# Shaping a minibinder against a NifU N-terminal domain protein

A cysteine, set in a loop between a methionine and a glycine, is the landmark of this binding site. It belongs to the NIF system FeS cluster assembly NifU N-terminal domain-containing protein from Alphaproteobacteria, here the target of a 63-residue helical minibinder. Every structure and every effect on binding described below is computed rather than measured.

Target sequence: MTDLSIYHEKILNLASFNKESNEIIDFHSSCELKNPMCGDQVNVKIFVDQGLIKNISAKVRGCALCEASAGLVVKIFKDKHVPIINFLNEFRHWLNDENSEITSYMPNELEVFLPIKTIKNRHTCVIMPFEAIIKTLDELKMLK

Starting binder: RLRELWEEFLRADLDRQHRIAEEFFREHERMVRRGEELTDEDWLLESMMDLAQIYVVEALKQR

Predicted complex (target, then binder):
């Protein structure tokens, strides 16, 4: 039996972290996405300096899963210097295949969403904050 | 009403919990579709059901 309490604790900690963070004021790119089915929405803003994402916010109106995902976006991407690989297709595949493992192209931190694989109706809300950051990076030509 | 579904979920056995969770999210989606503004309580209940559904689905897999 998987110890689900560890995943619940990590998800709640990420959601609390993000809910307490402030939206940045100075930014170079932003993306707002909304899930029309469940009403979750996220607004990602990034500030880039010398090829690094020096500041980032991902403000959410939605459930704890969407909030946790947005918090993970902030933690993964802040202060990243190198060109970032677009891993969205791998992330979607990983969620949709119960037997798949995290690949080297995806941040290992995404494993926190392992229990979400079997809950298909929640996939969009955990993916959406990552879609938003990828779109901002694509607009700034920072993706490989 | 999402609160009523949550209270029913807490009283239910595992099989009924699975069905109630599905109805909860369908009702939430209907509220969004109708353009209803969800309250802070509505979002809290959704968050609690999100976490509880994980437990229910895993328990059903292990039977």
């Amino acid at each position: 039996m998987t110890d689900l309490s560890i995943y619940h604790e990590k998800i709640l900690n990420l959601a609390s972290f993000n809910k307490e963070s402030n939206e940045i004021i100075d930014f170079h790119s932003s993306c707002e996405l909304k899930n029309p089915m469940c009403g979750d929405q996220v607004n990602v803003k990034i500030f880039v300096d010398q090829g690094l994402i020096k500041n980032i916010s991902a403000k959410v109106r939605g459930c704890a899963l969407c909030e946790a995902s947005a918090g993970l976006v902030v933690k993964i991407f802040k202060d990243k210097h190198v060109p970032i690989i677009n891993f969205l297709n791998e992330f979607r595949h990983w969620l949709n295949d119960e037997n798949s493992e995290i690949t080297s192209y995806m941040p290992n931190e995404l494993e926190v969403f392992l229990p979400i694989k079997t809950i298909k109706n929640r996939h969009t809300c955990v993916i959406m904050p990552f879609e938003a950051i990828i779109k901002t990076l694509d607009e700034l030509k920072m993706l490989k | 009403r999402l609160r009523e579904l949550w209270e029913e979920f807490l009283r239910a056995d595992l099989d009924r919990q699975h069905r109630i969770a599905e109805e909860f999210f369908r009702e939430h989606e209907r509220m969004v579709r109708r353009g209803e503004e969800l309250t802070d309580e509505d979002w809290l209940l959704e968050s609690m059901m999100d976490l509880a559904q994980i437990y229910v689905v895993e328990a059903l897999k292990q039977r």

Each candidate is made from the best design so far, called the template, and is compared with it.

## 1. What happens when W43Q and L51H are combined?

Both changes lie in the binder's third helix, where Trp43 rests on the target's loop residues Gly39 and Gly62, and Leu51 meets the target's His8 and Leu12. Predicted binding is reduced for W43Q/L51H, and the starting design remains the template. The candidate has no reliably placed pose. Trading two hydrophobic side chains for more polar ones probably costs packing, but this pair cannot show which change matters more.

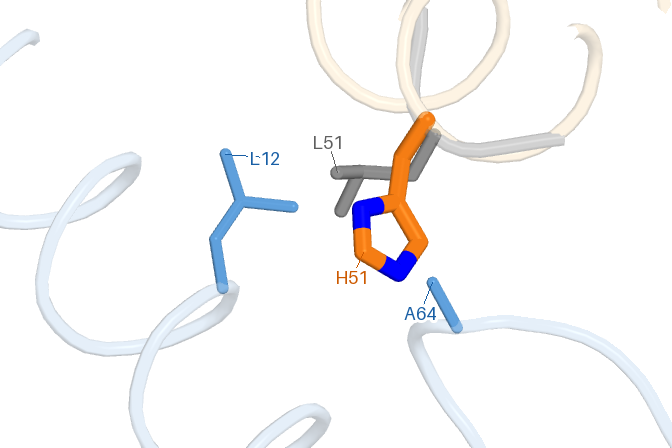
L51H near target Leu12 and Ala64, with the old binder overlaid on the new pose, the old side chain gray, the new one orange and target residues blue. These views use one predicted model apiece and draw its polar contacts as dashes; a bond that most other predictions lack is treated as absent in the text.

## 2. How does H28F fare beside the loop cysteine?

His28, in the binder's second helix, lies against target Cys38. With phenylalanine in its place, predicted binding is reduced, and the change is dropped. The pose is too uncertain for new contacts to be read. Phenylalanine keeps a flat ring but lacks histidine's hydrogen-bonding nitrogens, which suggests that this loop prefers a polar partner.

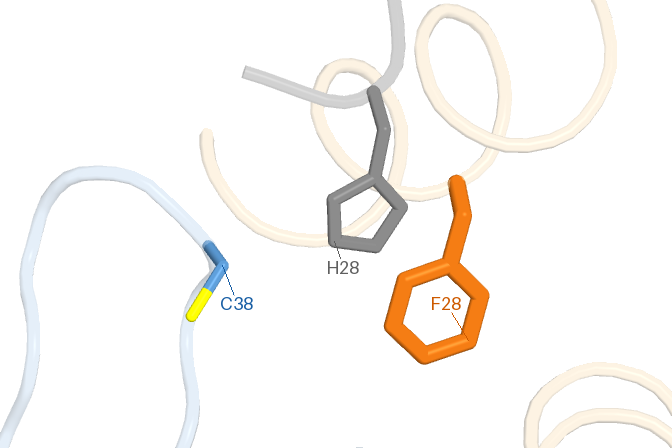
H28F on the binder, shown with target Cys38.

## 3. What does I54M do in a hydrophobic patch?

Ile54, on the binder's third helix, sits among the target's Leu4, Pro115, Ile116 and Ile119. Methionine leaves predicted binding essentially unchanged, so the template keeps isoleucine. The new side chain holds on to Pro115, Ile116 and Ile119 and exchanges Leu4 for target Ile11, while binder Tyr55 loses touch with target His8. A flexible nonpolar chain seems to rearrange the packing for no net gain.

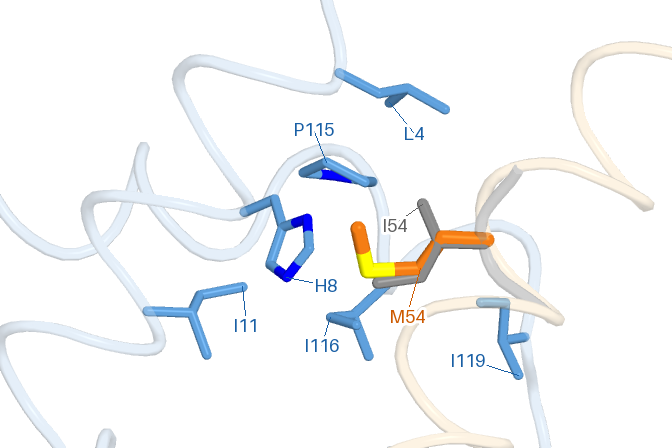
I54M among target Leu4, His8, Ile11, Pro115, Ile116 and Ile119.

## 4. What follows from the positive charge of H28R?

This change replaces binder His28, the neighbor of target Cys38, with a long, charged arginine. The result is reduced predicted binding, and histidine stays. No dependable pose emerges. Arginine is a good hydrogen-bond donor, so polarity alone appears insufficient here, and its length or charge may fit poorly beside the loop.

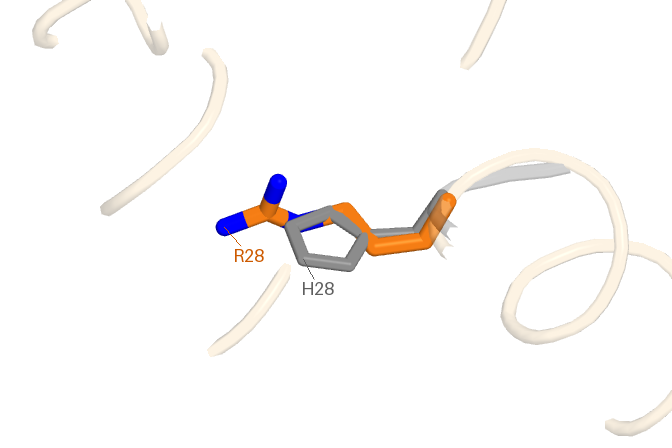
H28R, with the old binder superimposed on the new pose.

## 5. How does the pair I54Y/Q62M behave?

Binder Ile54 occupies the nonpolar patch around target Pro115 and Ile116, while Gln62, near the binder's end, touches target Met1. Together the changes reduce predicted binding, and neither is kept. The binder's placement becomes uncertain. Tyrosine may be too bulky and rigid for a patch that accepts methionine, though Q62M could also be responsible.

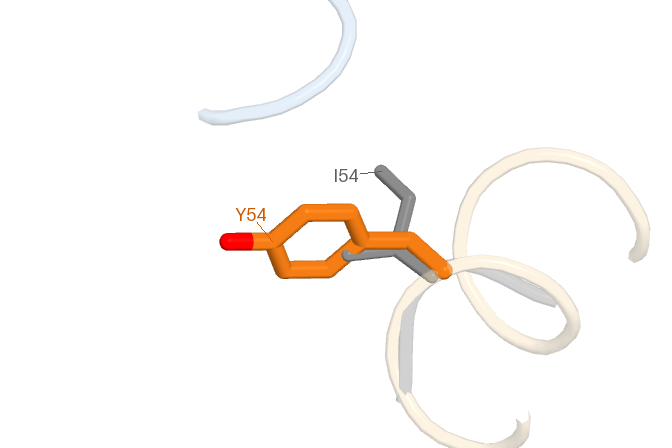
I54Y, seen with the old binder laid over the new pose.

## 6. What comes of removing a charge with E46I?

Glu46, in the binder's third helix, touches target Cys63 and forms a salt bridge with target Arg122, but it also lies close to the target's negatively charged Asp40. Predicted binding is greatly improved by isoleucine, and this candidate becomes the template.

Ile46 only grazes Cys63 and Arg122, while binder Trp43 gains contact with Cys63. Since the new side chain touches so little, the benefit probably comes from relieving the repulsion between two acids. A salt bridge may not be worth keeping when it brings like charges together.

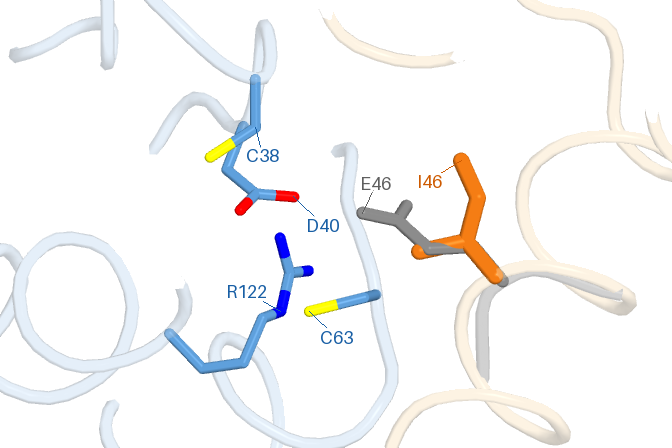
E46I with target Cys38, Asp40, Cys63 and Arg122.

## 7. What is the effect of W43N?

In the new template, binder Trp43 spreads across the target's Gly39, Asp40, Arg61, Gly62 and Cys63. Asparagine sharply reduces predicted binding, so tryptophan is retained. The candidate finds no trustworthy position on the target. Glycines leave the backbone open to a broad, flat ring, and a small amide presumably cannot cover the same surface.

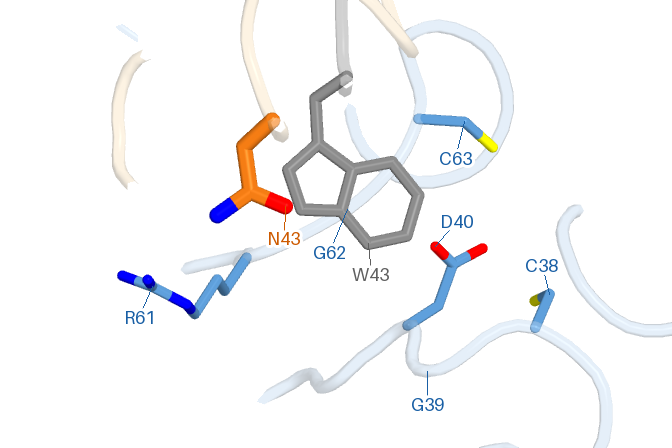
W43N beside the target stretches Cys38 to Asp40 and Arg61 to Cys63.

## 8. How does the loop respond to H28Q?

Binder His28 now both touches target Cys38 and hydrogen-bonds to its backbone. Glutamine improves predicted binding, and H28Q joins E46I in the template.

Gln28 makes the same contacts, so these alone do not explain the gain. A neutral, flexible amide may form the hydrogen bond with better geometry. That reading would also fit phenylalanine, whose side chain cannot form the bond, and arginine, which is longer and charged.

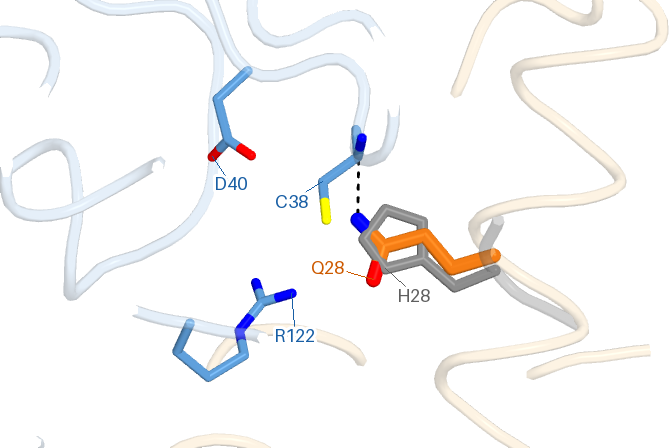
H28Q with target Cys38, Asp40 and Arg122.

## 9. What does L38Y do in the binder's loop?

Leu38 lies between the binder's second and third helices, and its backbone hydrogen-bonds to target Arg61. Predicted binding is much reduced with tyrosine, and leucine stays.

Tyr38 bonds to the backbone of target Cys38 instead. Binder Asp40 loses its salt bridge to Arg61, binder Val32 and Trp43 both leave target Gly39, and binder Lys61 pairs with target Glu98. Such scattered differences suggest that the larger ring shifts the whole binder.

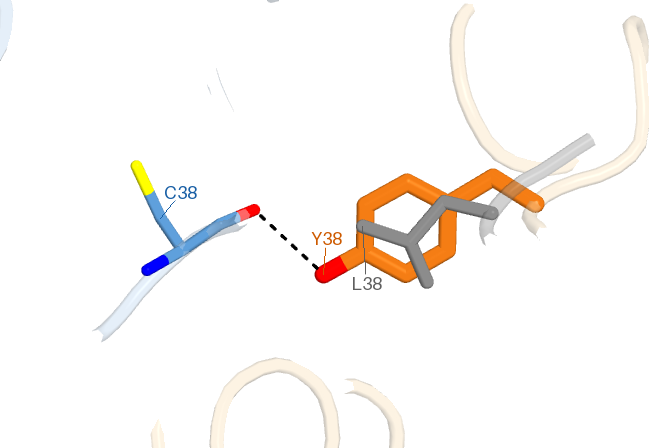
L38Y on the binder, shown with the target's Cys38.

## 10. Does K61S make a difference?

Lys61, near the end of the binder's third helix, only brushes target Thr118. With serine, predicted binding is about the same, and the template is left as it is. Ser61 makes no consistent contact with the target. The position seems peripheral enough that losing both length and charge matters little.

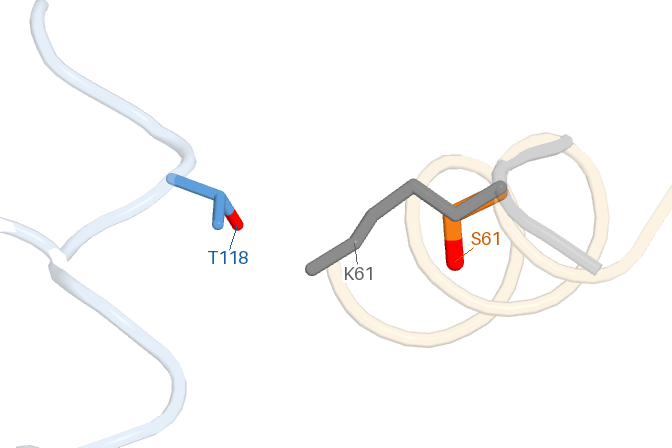
K61S alongside target Thr118.

## 11. What happens when L51N puts an amide in place of leucine?

Binder Leu51 leans on His8 and Leu12 in a target helix. Predicted binding is effectively unchanged, and the change is not carried forward. Asn51 gives up Leu12 but stays against His8 and hydrogen-bonds to it. Asparagine branches at the same point as leucine, and its polar bond plausibly offsets the lost hydrophobic contact.

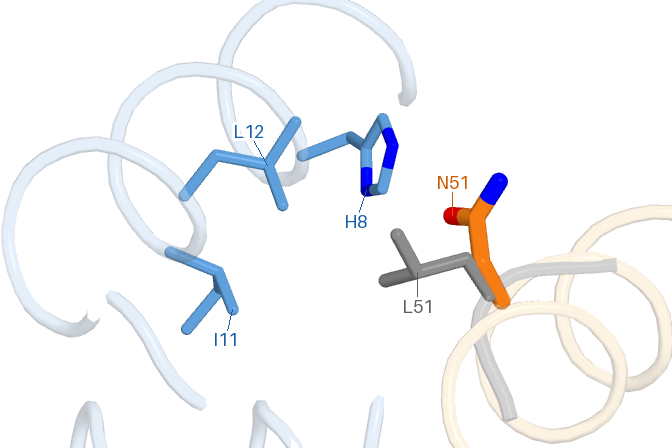
L51N facing target His8, Ile11 and Leu12.

## 12. How does the longer acid of D40E compare?

The binder's Asp40, early in its third helix, forms a salt bridge with target Arg61. Glutamate brings no appreciable difference in predicted binding, so aspartate remains. Glu40 preserves the bridge, although binder Trp43 no longer touches Arg61. The flexible arginine can probably adjust to an acid of either length.

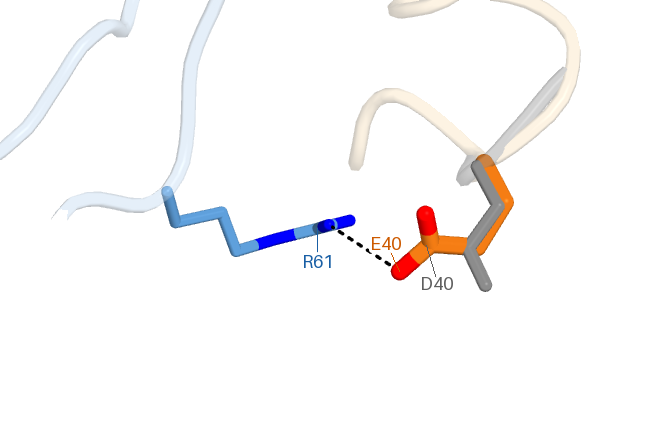
The binder's D40E with target Arg61.

## 13. What does the ring swap W43H bring?

Binder Trp43 spans the target's Gly39, Asp40 and the stretch from Arg61 to Cys63. Histidine causes a large reduction in predicted binding and is set aside. Of that surface, His43 reaches only Gly62, while binder Lys61 picks up a salt bridge with target Glu98. Taken with the asparagine result, this suggests that the site needs the breadth of tryptophan's double ring.

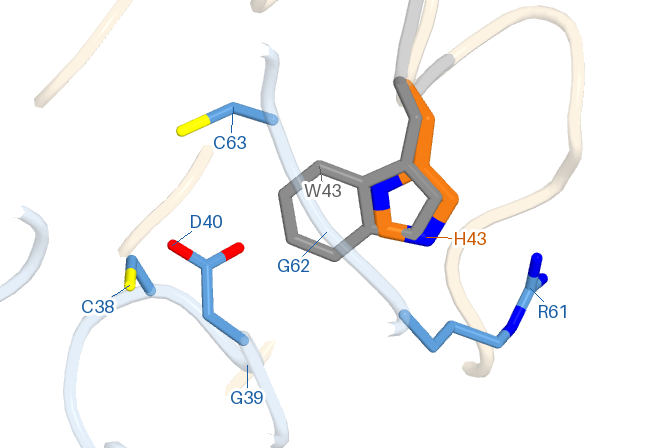
W43H with target Cys38, Gly39, Asp40, Arg61, Gly62 and Cys63.

## 14. Where does the pair D50E/Y55D lead?

On the binder's third helix, Asp50 lies against target Leu65 and forms a salt bridge with target Arg122, while Tyr55 touches target Leu4. Predicted binding is improved, and both changes enter the template.

Glu50 keeps the old contacts, adds target Cys63 and hydrogen-bonds to the backbone of Leu65. Asp55 trades Leu4 for a hydrogen bond to target His8, and contact with target Ile119 passes from binder Ile54 to Val57. Glutamate's extra reach and the new bond to histidine are both plausible contributors, but neither change is tested alone.

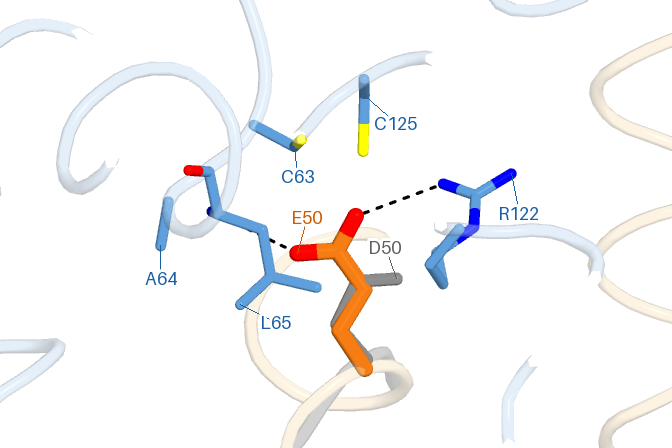
D50E among target Cys63, Ala64, Leu65, Arg122 and Cys125.

## 15. How does F25K affect the interface?

Phe25, in the binder's second helix, rests against target Asn121 and Arg122. Lysine leaves predicted binding greatly reduced, so the template keeps phenylalanine. The modelled complex is too doubtful to show new contacts. An aromatic face can lie comfortably along an arginine, whereas lysine likely removes that packing and brings a repelling positive charge.

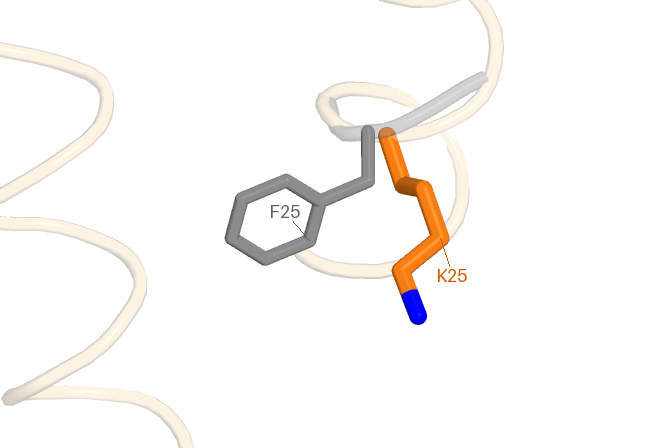
F25K, with the old binder aligned onto the new pose.

## 16. What results from the shorter side chain of L51S?

Binder Leu51 contacts target His8 and Leu12, and in this template its backbone also hydrogen-bonds to His8. Predicted binding is strongly reduced, and leucine is retained. No convincing pose is found. Asparagine's tolerance here, albeit in an earlier template, suggests that size matters more than polarity, with serine probably too short to replace the lost packing.

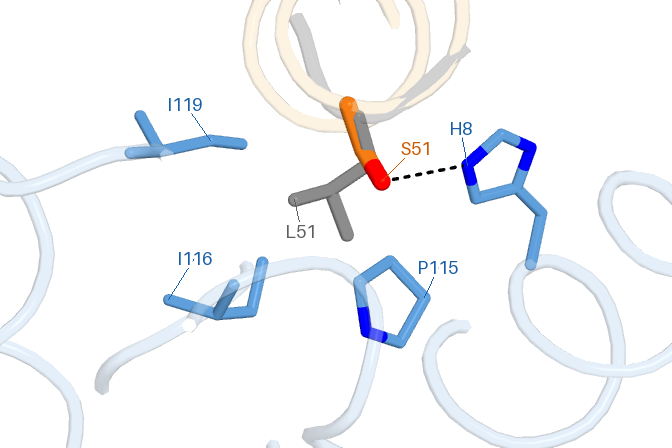
L51S with target His8, Pro115, Ile116 and Ile119, the old binder overlaid on the new pose.

## Which design ranks highest?

Candidate 14 is the best overall. It carries H28Q/E46I/D50E/Y55D, its interface is modelled with confidence, and its predicted binding is greatly improved over the start.

Final binder: RLRELWEEFLRADLDRQHRIAEEFFREQERMVRRGEELTDEDWLLISMMELAQIDVVEALKQR

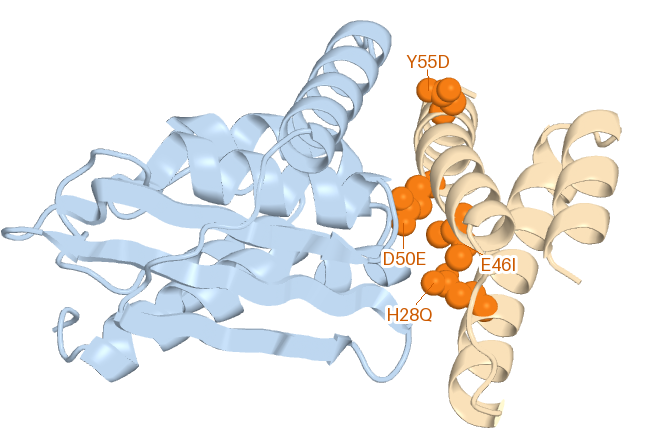
The whole final complex, with the target pale blue, the binder pale orange and the side chains that differ from the start as orange spheres.

## What does this target want from a binder?

The predictions favor two aromatic anchors on the binder: Trp43 across the target surface around Gly39 and Gly62, and Phe25 against target Asn121 and Arg122. They also favor a neutral amide at binder position 28, bonding to the backbone of target Cys38, and an uncharged residue such as isoleucine at position 46, near target Asp40. Binder Glu50 and Asp55 are favored as a pair, the first reaching target Leu65 and Arg122 and the second target His8.

Binder position 51 accepts leucine or the similarly shaped asparagine, and position 54 accepts isoleucine or methionine. Either acid serves at position 40, and position 61 does about as well with serine as with lysine.

The predictions weigh against an acid at binder position 46, smaller residues at 43, lysine at 25, phenylalanine or arginine at 28, serine at 51 and tyrosine in the loop at 38.